How does a small helical protein grip a surface where oily side chains sit among charges and exposed loop backbone? That was the problem posed by this site on the probable GTP-binding protein EngB from Acidobacteriota.

The target sequence: MLASLRACVADFRQGPREPWPQVAFAGRSNVGKSSLLNALFGQKLAQVSKTPGKTRTLNYYLVNNRCFFVDLPGYGFAAVAKSERESWGRNVTDYIVHEERLKLVVALVDPRVPTSPLDQALLALCREAARPVLVVLTKADALSRGALAAERLRVQRDLQLEDLPLVFSAKSGEGKRELLKAIAERLPTPLFG

The starting minibinder, 84 residues long: GLREKLEKLKEELEEALEKLIKAAKNWQRVQEKYKGMELTEASEKELNKAKYEYYEKLLIYLDSAEQVENQIKAVEEDDKRTGR

Predicted starting complex, target first:
């Protein structure tokens, strides 16, 4: 997989102009989004920081010269100014609603915590904007097999998903191939080949 | 301090809630404006604008609410450290 960081912008209208389909990655600031992206890339392009959400930008990664993976700014992060929360809400909403190249939203959820109203609201927005959503449970290695199966069912119910959410562990690599396959199947053009 | 930051975040949450309520009422008003009418490109655009304004304000409100929750936990952890 060829991947490179192409742009970091607050407003999607300032993003790359190429006509490639876009896959957005959404989730809380501490859900493991950067680690998941780096695992998918096979290299450390997304910054994993102890100061999460310091810059609330959309980060565009060009993948195989055919697709953008768009890292949306994380939410639920402490110590951000009111104006940054308002800009975040506006910019994320505008992107999801108005970016016609957006073909899929990959929503990351930590199965070890209760489903948040913010996760629910983000999915509701995606549905209203007619954006397909793929839900992925991160940090799957932190739960026993039985606990993970139970949390998959709980998240499916809480978020009203038709299918069980996928599972993923950046630590073990579990679920990487399945996630890439699911993403590729939902794109209008091949991600690979 | 921590408690002063908590009070400021609560004020910001109240402001976010007011904006959310205003957006919800505006969306309801626009829906009522076009009730029973044939939708045009212009009226669909107005309806969608009001709907997505509501969702924008909802996301901001919910993010602000989580920041208040996190700050409450920070105050509680500090109280444990100081024996309160």
């Amino acid at each position: 997989m060829l991947a490179s960081l192409r742009a970091c912008v607050a407003d999607f209208r300032q993003g790359p102009r190429e006509p490639w389909p876009q896959v957005a990655f959404a989730g809380r600031s501490n859900v493991g989004k950067s680690s998941l992206l780096n695992a998918l890339f096979g290299q450390k392009l997304a910054q994993v920081s102890k100061t999460p959400g310091k810059t609330r930008t959309l980060n565009y990664y060009l993948v195989n010269n055919r697709c953008f993976f768009v890292d949306l700014p994380g939410y639920g992060f402490a110590a951000v100014a009111k104006s940054e929360r308002e800009s975040w809400g506006r910019n994320v909403t505008d992107y999801i609603v108005h970016e016609e190249r957006l073909k899929l939203v990959v929503a990351l959820v930590d199965p070890r915590v209760p489903t948040s109203p913010l996760d629910q609201a983000l999915l509701a927005l995606c549905r209203e904007a007619a954006r397909p959503v793929l839900v992925v449970l991160t940090k799957a290695d932190a739960l026993s097999r039985g606990a993970l199966a139970a949390e998959r069912l709980r998240v499916q119910r809480d978020l009203q998903l038709e299918d069980l959410p996928l599972v993923f562990s950046a630590k073990s690599g579990e679920g990487k191939r399945e996630l890439l396959k699911a993403i590729a199947e939902r794109l209008p053009t091949p991600l690979f080949g | 301090g921590l408690r002063e930051k908590l009070e400021k975040l609560k004020e910001e949450l109240e402001e976010a809630l007011e904006k959310l309520i205003k957006a919800a009422k505006n969306w309801q008003r626009v829906q009522e404006k076009y009730k029973g009418m044939e939708l045009t490109e212009a009226s669909e655009k107005e309806l969608n604008k009001a709907k997505y304004e509501y969702y924008e304000k909802l996301l901001i409100y919910l993010d602000s609410a989580e920041q208040v929750e996190n700050q409450i936990k920070a105050v509680e952890e500090d109280d444990k450290r100081t024996g309160r």

Every structure and effect here came from computational prediction, with no experimental confirmation. The binder's second helix supplied most of the interface, while its first added salt bridges. Each candidate carried one swap and was compared with the template, meaning the best design up to that point.

The first candidate carried L59Y. Binder L59, in the middle of the second helix's binding face, rested against target W88, L118, A121 and L122. With this swap, predicted binding went down sharply. No reliable bound arrangement emerged, so a poor fit for the larger, more polar ring was only a possible explanation.

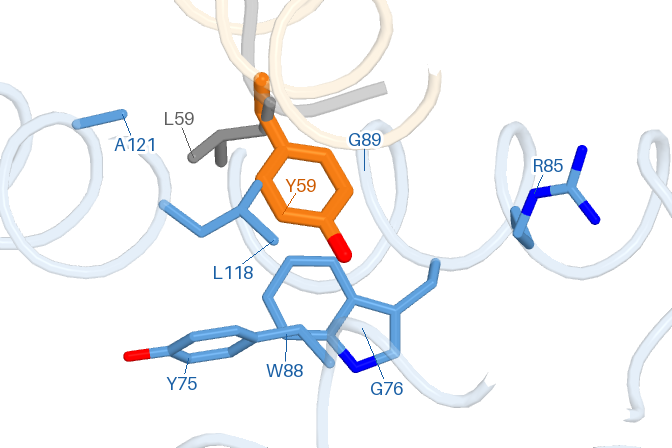
L59Y near target W88, L118 and A121, with the old side chain gray, the new one orange and target residues blue. The close-ups each come from a single predicted structure, whose polar contacts are dashed; the discussion ignores those that don't recur across predictions.

L59I replaced the same leucine, in the same hydrophobic patch, with its isomer. The target was predicted to find this candidate a looser partner. Isoleucine kept target W88, L118 and L122 but traded A121 for L125, suggesting that the position of the side chain's branch mattered.

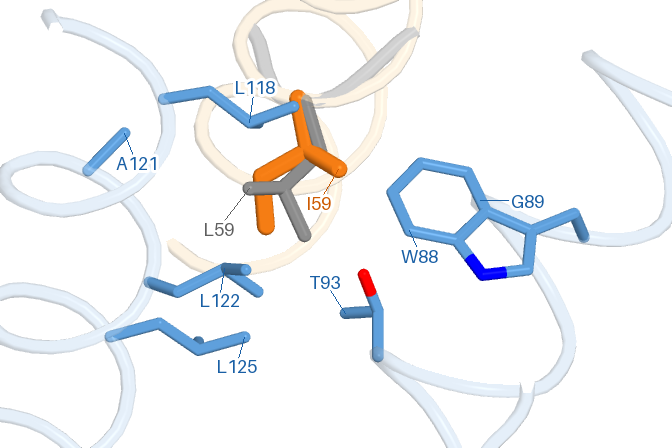
L59I among target W88, L118, A121, L122 and L125.

Y52F removed the hydroxyl from a second-helix tyrosine that lay against target V97, L125, E128 and A129 and hydrogen-bonded to the E128 backbone. So here was the deal: the candidate was predicted to bind better, and it became the template. Phenylalanine kept the same neighbors without the hydrogen bond. Perhaps that bond had not repaid the cost of pulling the hydroxyl out of water.

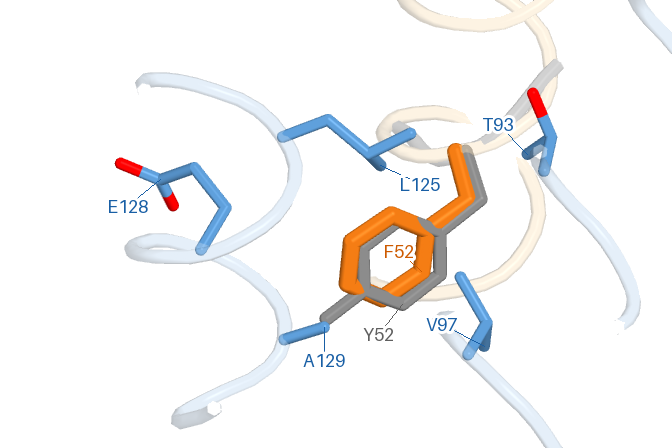
Y52F beside target V97, L125, E128 and A129.

F52L exchanged that ring, seated on target V97, L125, E128 and A129, for a smaller, branched side chain. Once the swap was made, the modelled interaction was badly undermined. The binder could not be placed with confidence, possibly because leucine lacked the broad, flat face needed to cover this patch.

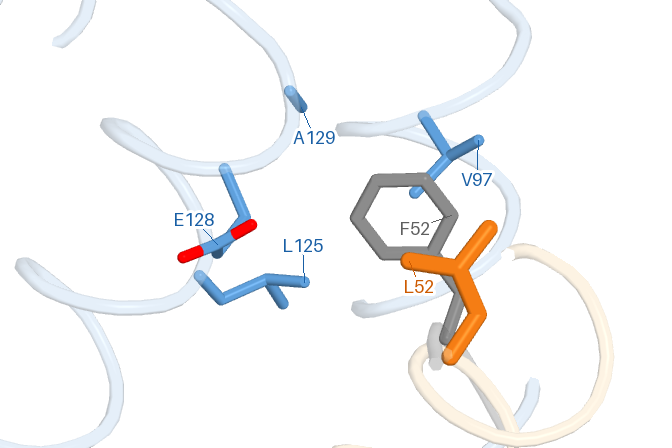
F52L with target V97, L125, E128 and A129.

F52Q put a polar amide where the ring had met those same target residues. The takeaway was that predicted binding deteriorated severely. Again there was no trustworthy pose to inspect, but glutamine and leucine together suggested a preference for an aromatic ring here.

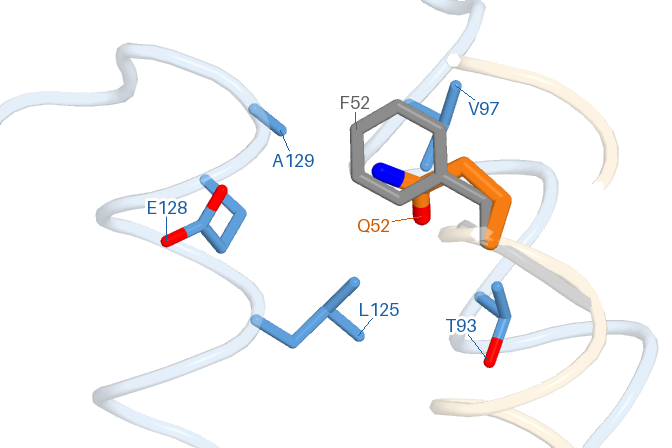
F52Q, laid onto the template's pose, near target V97, L125, E128 and A129.

L59V shortened the binder leucine that, in this template, touched target W88 and A121. Computed binding fell a long way. Valine met target L118 and L122 instead, and binder D63 lost its contact with target R85. Shorter reach and valine's weaker tendency to form helices may both have contributed.

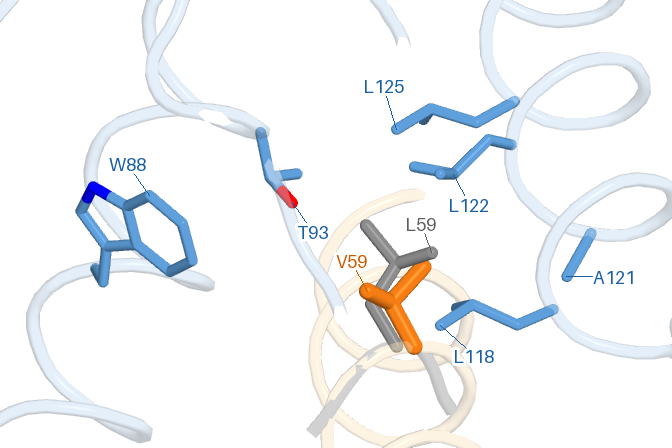
L59V among target W88, L118, A121 and L122.

K5V changed a lysine on the binder's first helix that had no consistent contact with the target. With valine engineered in, the target was expected to find the binder a tighter partner, so K5V joined Y52F in the template. Valine made no lasting contact either, leaving the gain unexplained by the interface.

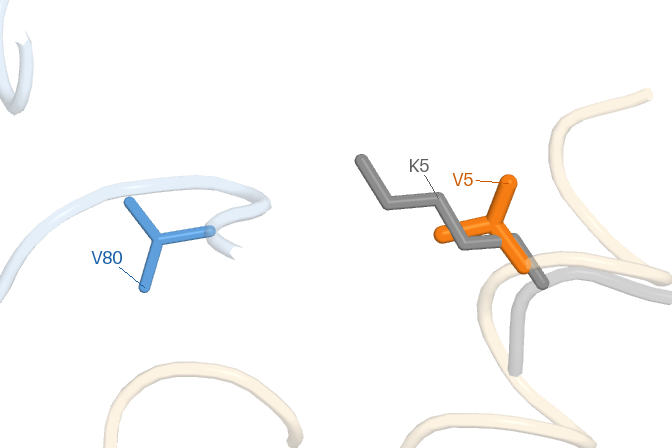
K5V shown with target V80.

Q67V replaced a second-helix glutamine that hydrogen-bonded to target R85 and to the backbone of loop residues F77 and V80. After the swap, the predicted interaction was roughly preserved, and the template kept Q67. Valine leaned on target A78, while binder D63 gained a salt bridge with target R85, which may have offset the lost bonds.

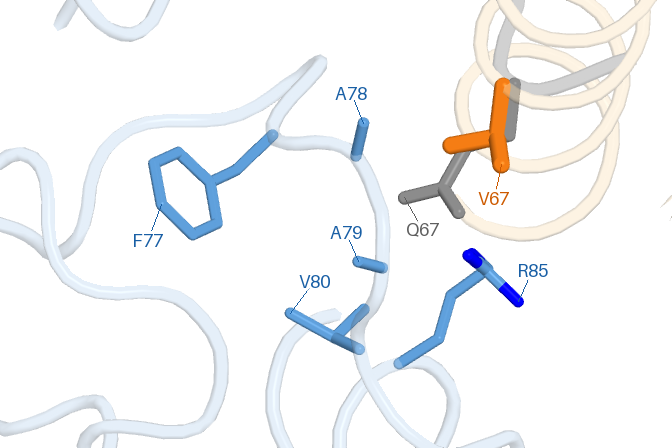
Q67V beside target F77, A78, V80 and R85.

L59F introduced a ring where the binder's leucine touched target W88, L118 and A121. The upshot was that predicted binding deteriorated. Phenylalanine kept those neighbors and added L122, but binder D63 lost touch with target L118, and binder Q67 lost its hydrogen bond to target R85. Accommodating the ring may have disturbed the interface farther along the helix.

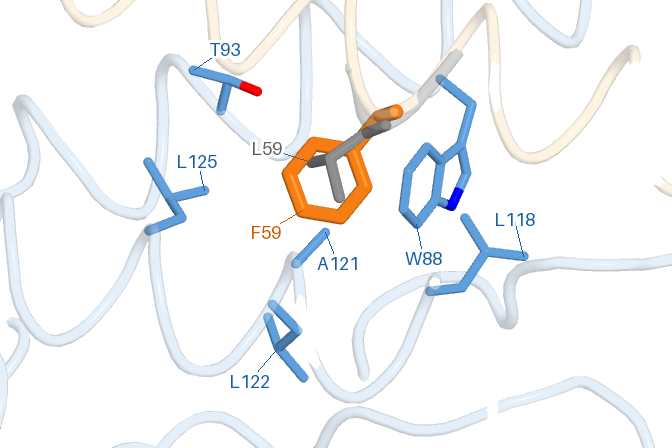
L59F among target W88, L118, A121 and L122.

E56M removed a second-helix glutamate that rested on target R90 and T93, near the like charge of D94. Predicted binding more or less stayed put, and the swap was not kept. Methionine touched target G89, R90 and T93. Any relief from repulsion may have been balanced by losing a charge well suited to water.

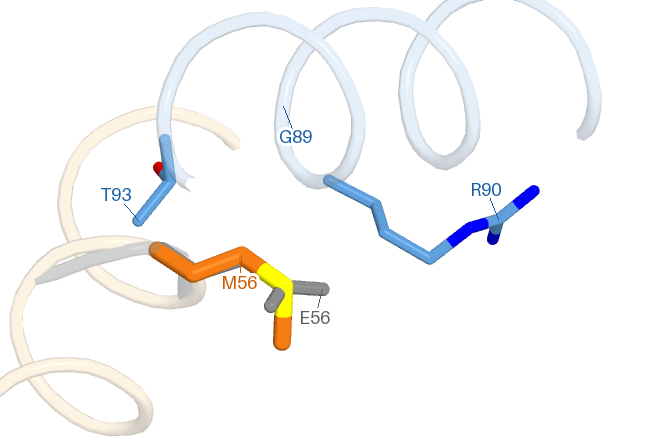
E56M next to target G89, R90 and T93.

S64P altered a second-helix serine that sat against target R85. The target was predicted to hold this partner more loosely. Proline only grazed R85, although binder D63 gained a salt bridge to it. Helix strain was a likely cause, since proline cannot donate the backbone hydrogen bond that a helix relies on.

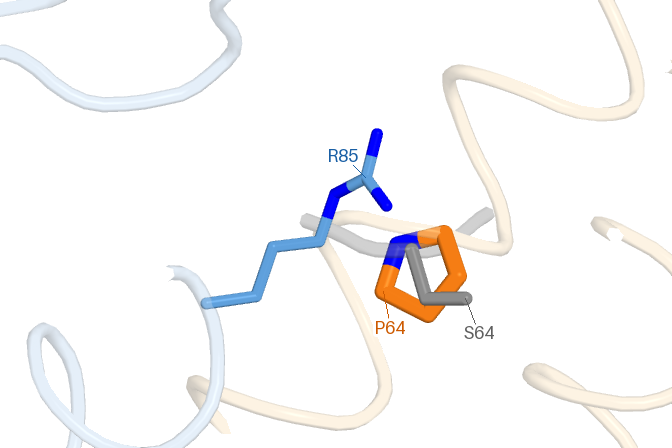
S64P beside target R85.

D63W placed a large aromatic group on the second helix, where aspartate had touched target R85 and L118 and hydrogen-bonded to the G76 backbone. This candidate bound better in the prediction and became the template. Tryptophan spread across target R56, Y75, G76, V80, R85, W88 and L118, probably filling space between the loop and the helices. Nearby, binder E66 took over from Q67 in hydrogen-bonding to the backbone of target F77.

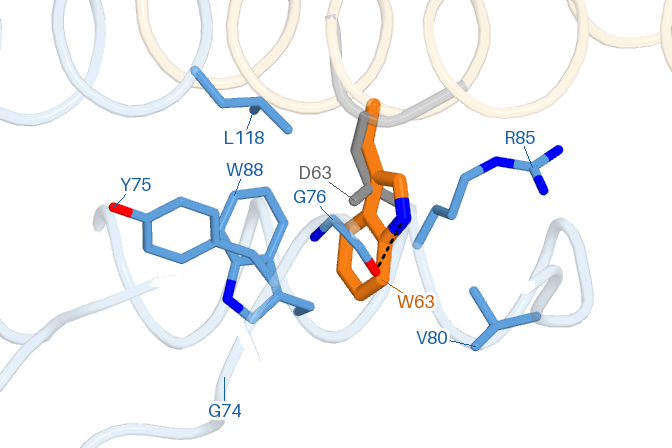
D63W among target Y75, G76, V80, R85, W88 and L118.

W63Y substituted a smaller ring for the tryptophan spanning the target's loop and helices. Once it was made, the modelled interaction remained about as strong, and the template kept W63. Tyrosine reached all the same target residues except R56, suggesting that either ring covered the important surface.

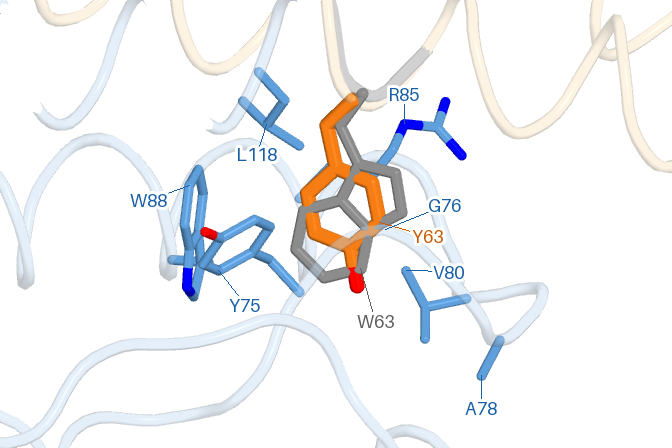
W63Y with target Y75, G76, V80, R85, W88 and L118.

L59Y came up again, now in the template carrying V5, F52 and W63, where the leucine touched target W88, A121 and L122. The takeaway was that predicted binding deteriorated, though less steeply than before. Tyrosine added target Y75 and L118 and hydrogen-bonded to the L118 backbone, but binder L58 lost target A121, and binder I60 and S64 both lost target R85. As with phenylalanine, the ring seemed to gain contacts at its neighbors' expense.

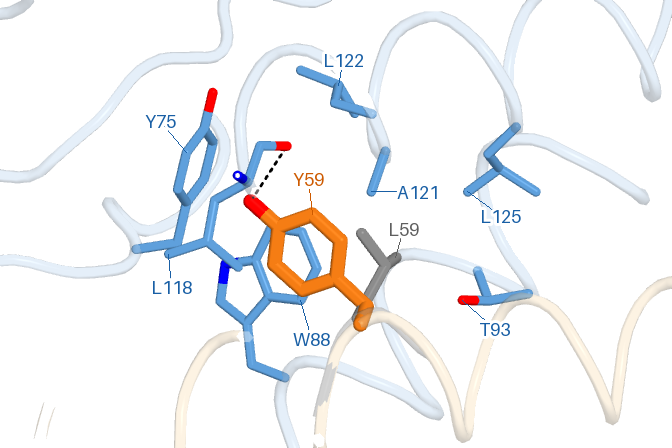
L59Y among target Y75, W88, L118, A121 and L122.

E12Q neutralized a first-helix glutamate that lay against target K82 and formed a salt bridge with R85. Computed binding stayed about level, so E12 remained. Glutamine still touched K82 and hydrogen-bonded to R85, apparently an adequate substitute for the charge pair.

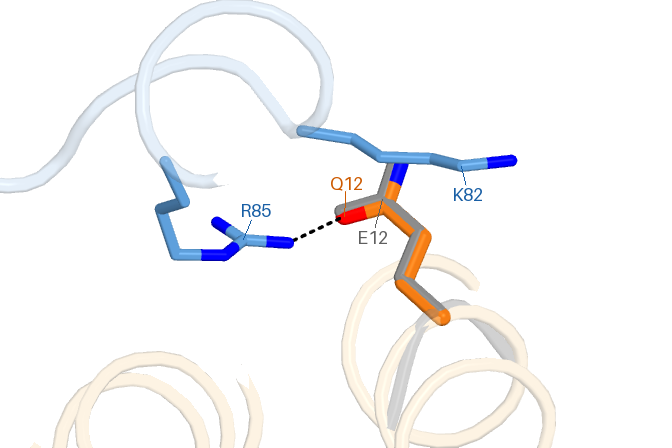
E12Q beside target K82 and R85.

The best design overall combined K5V, Y52F and D63W. It had a confidently modelled interface and was predicted to bind far better than the start.

Its sequence: GLREVLEKLKEELEEALEKLIKAAKNWQRVQEKYKGMELTEASEKELNKAKFEYYEKLLIYLWSAEQVENQIKAVEEDDKRTGR

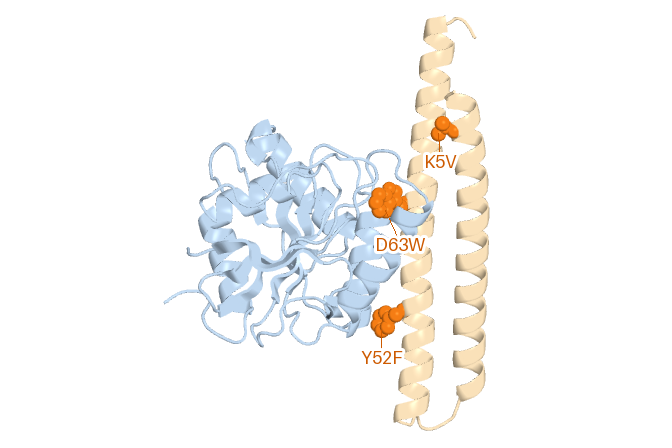
The final complex, with the target pale blue, the binder pale orange and the side chains that differ from the start as orange spheres.

The predictions favored a binder with three hydrophobic anchors along its second helix. Position 52 did best with phenylalanine against target V97, L125 and A129. Position 59 preferred leucine, beside target W88 and A121, to every shorter, differently branched or aromatic replacement tried. Position 63 favored tryptophan or tyrosine, reaching from target Y75 and V80 to W88 and L118. Away from these anchors, valine was preferred to lysine at binder position 5, for no evident reason.

Around this core, salt bridges paired the binder with target R28, K82, R85, E86 and E128, and binder positions 12, 56 and 67 each tolerated the one alternative tried. The predictions argued against removing the ring at 52, reshaping the leucine at 59 or putting proline into the binding helix at 64.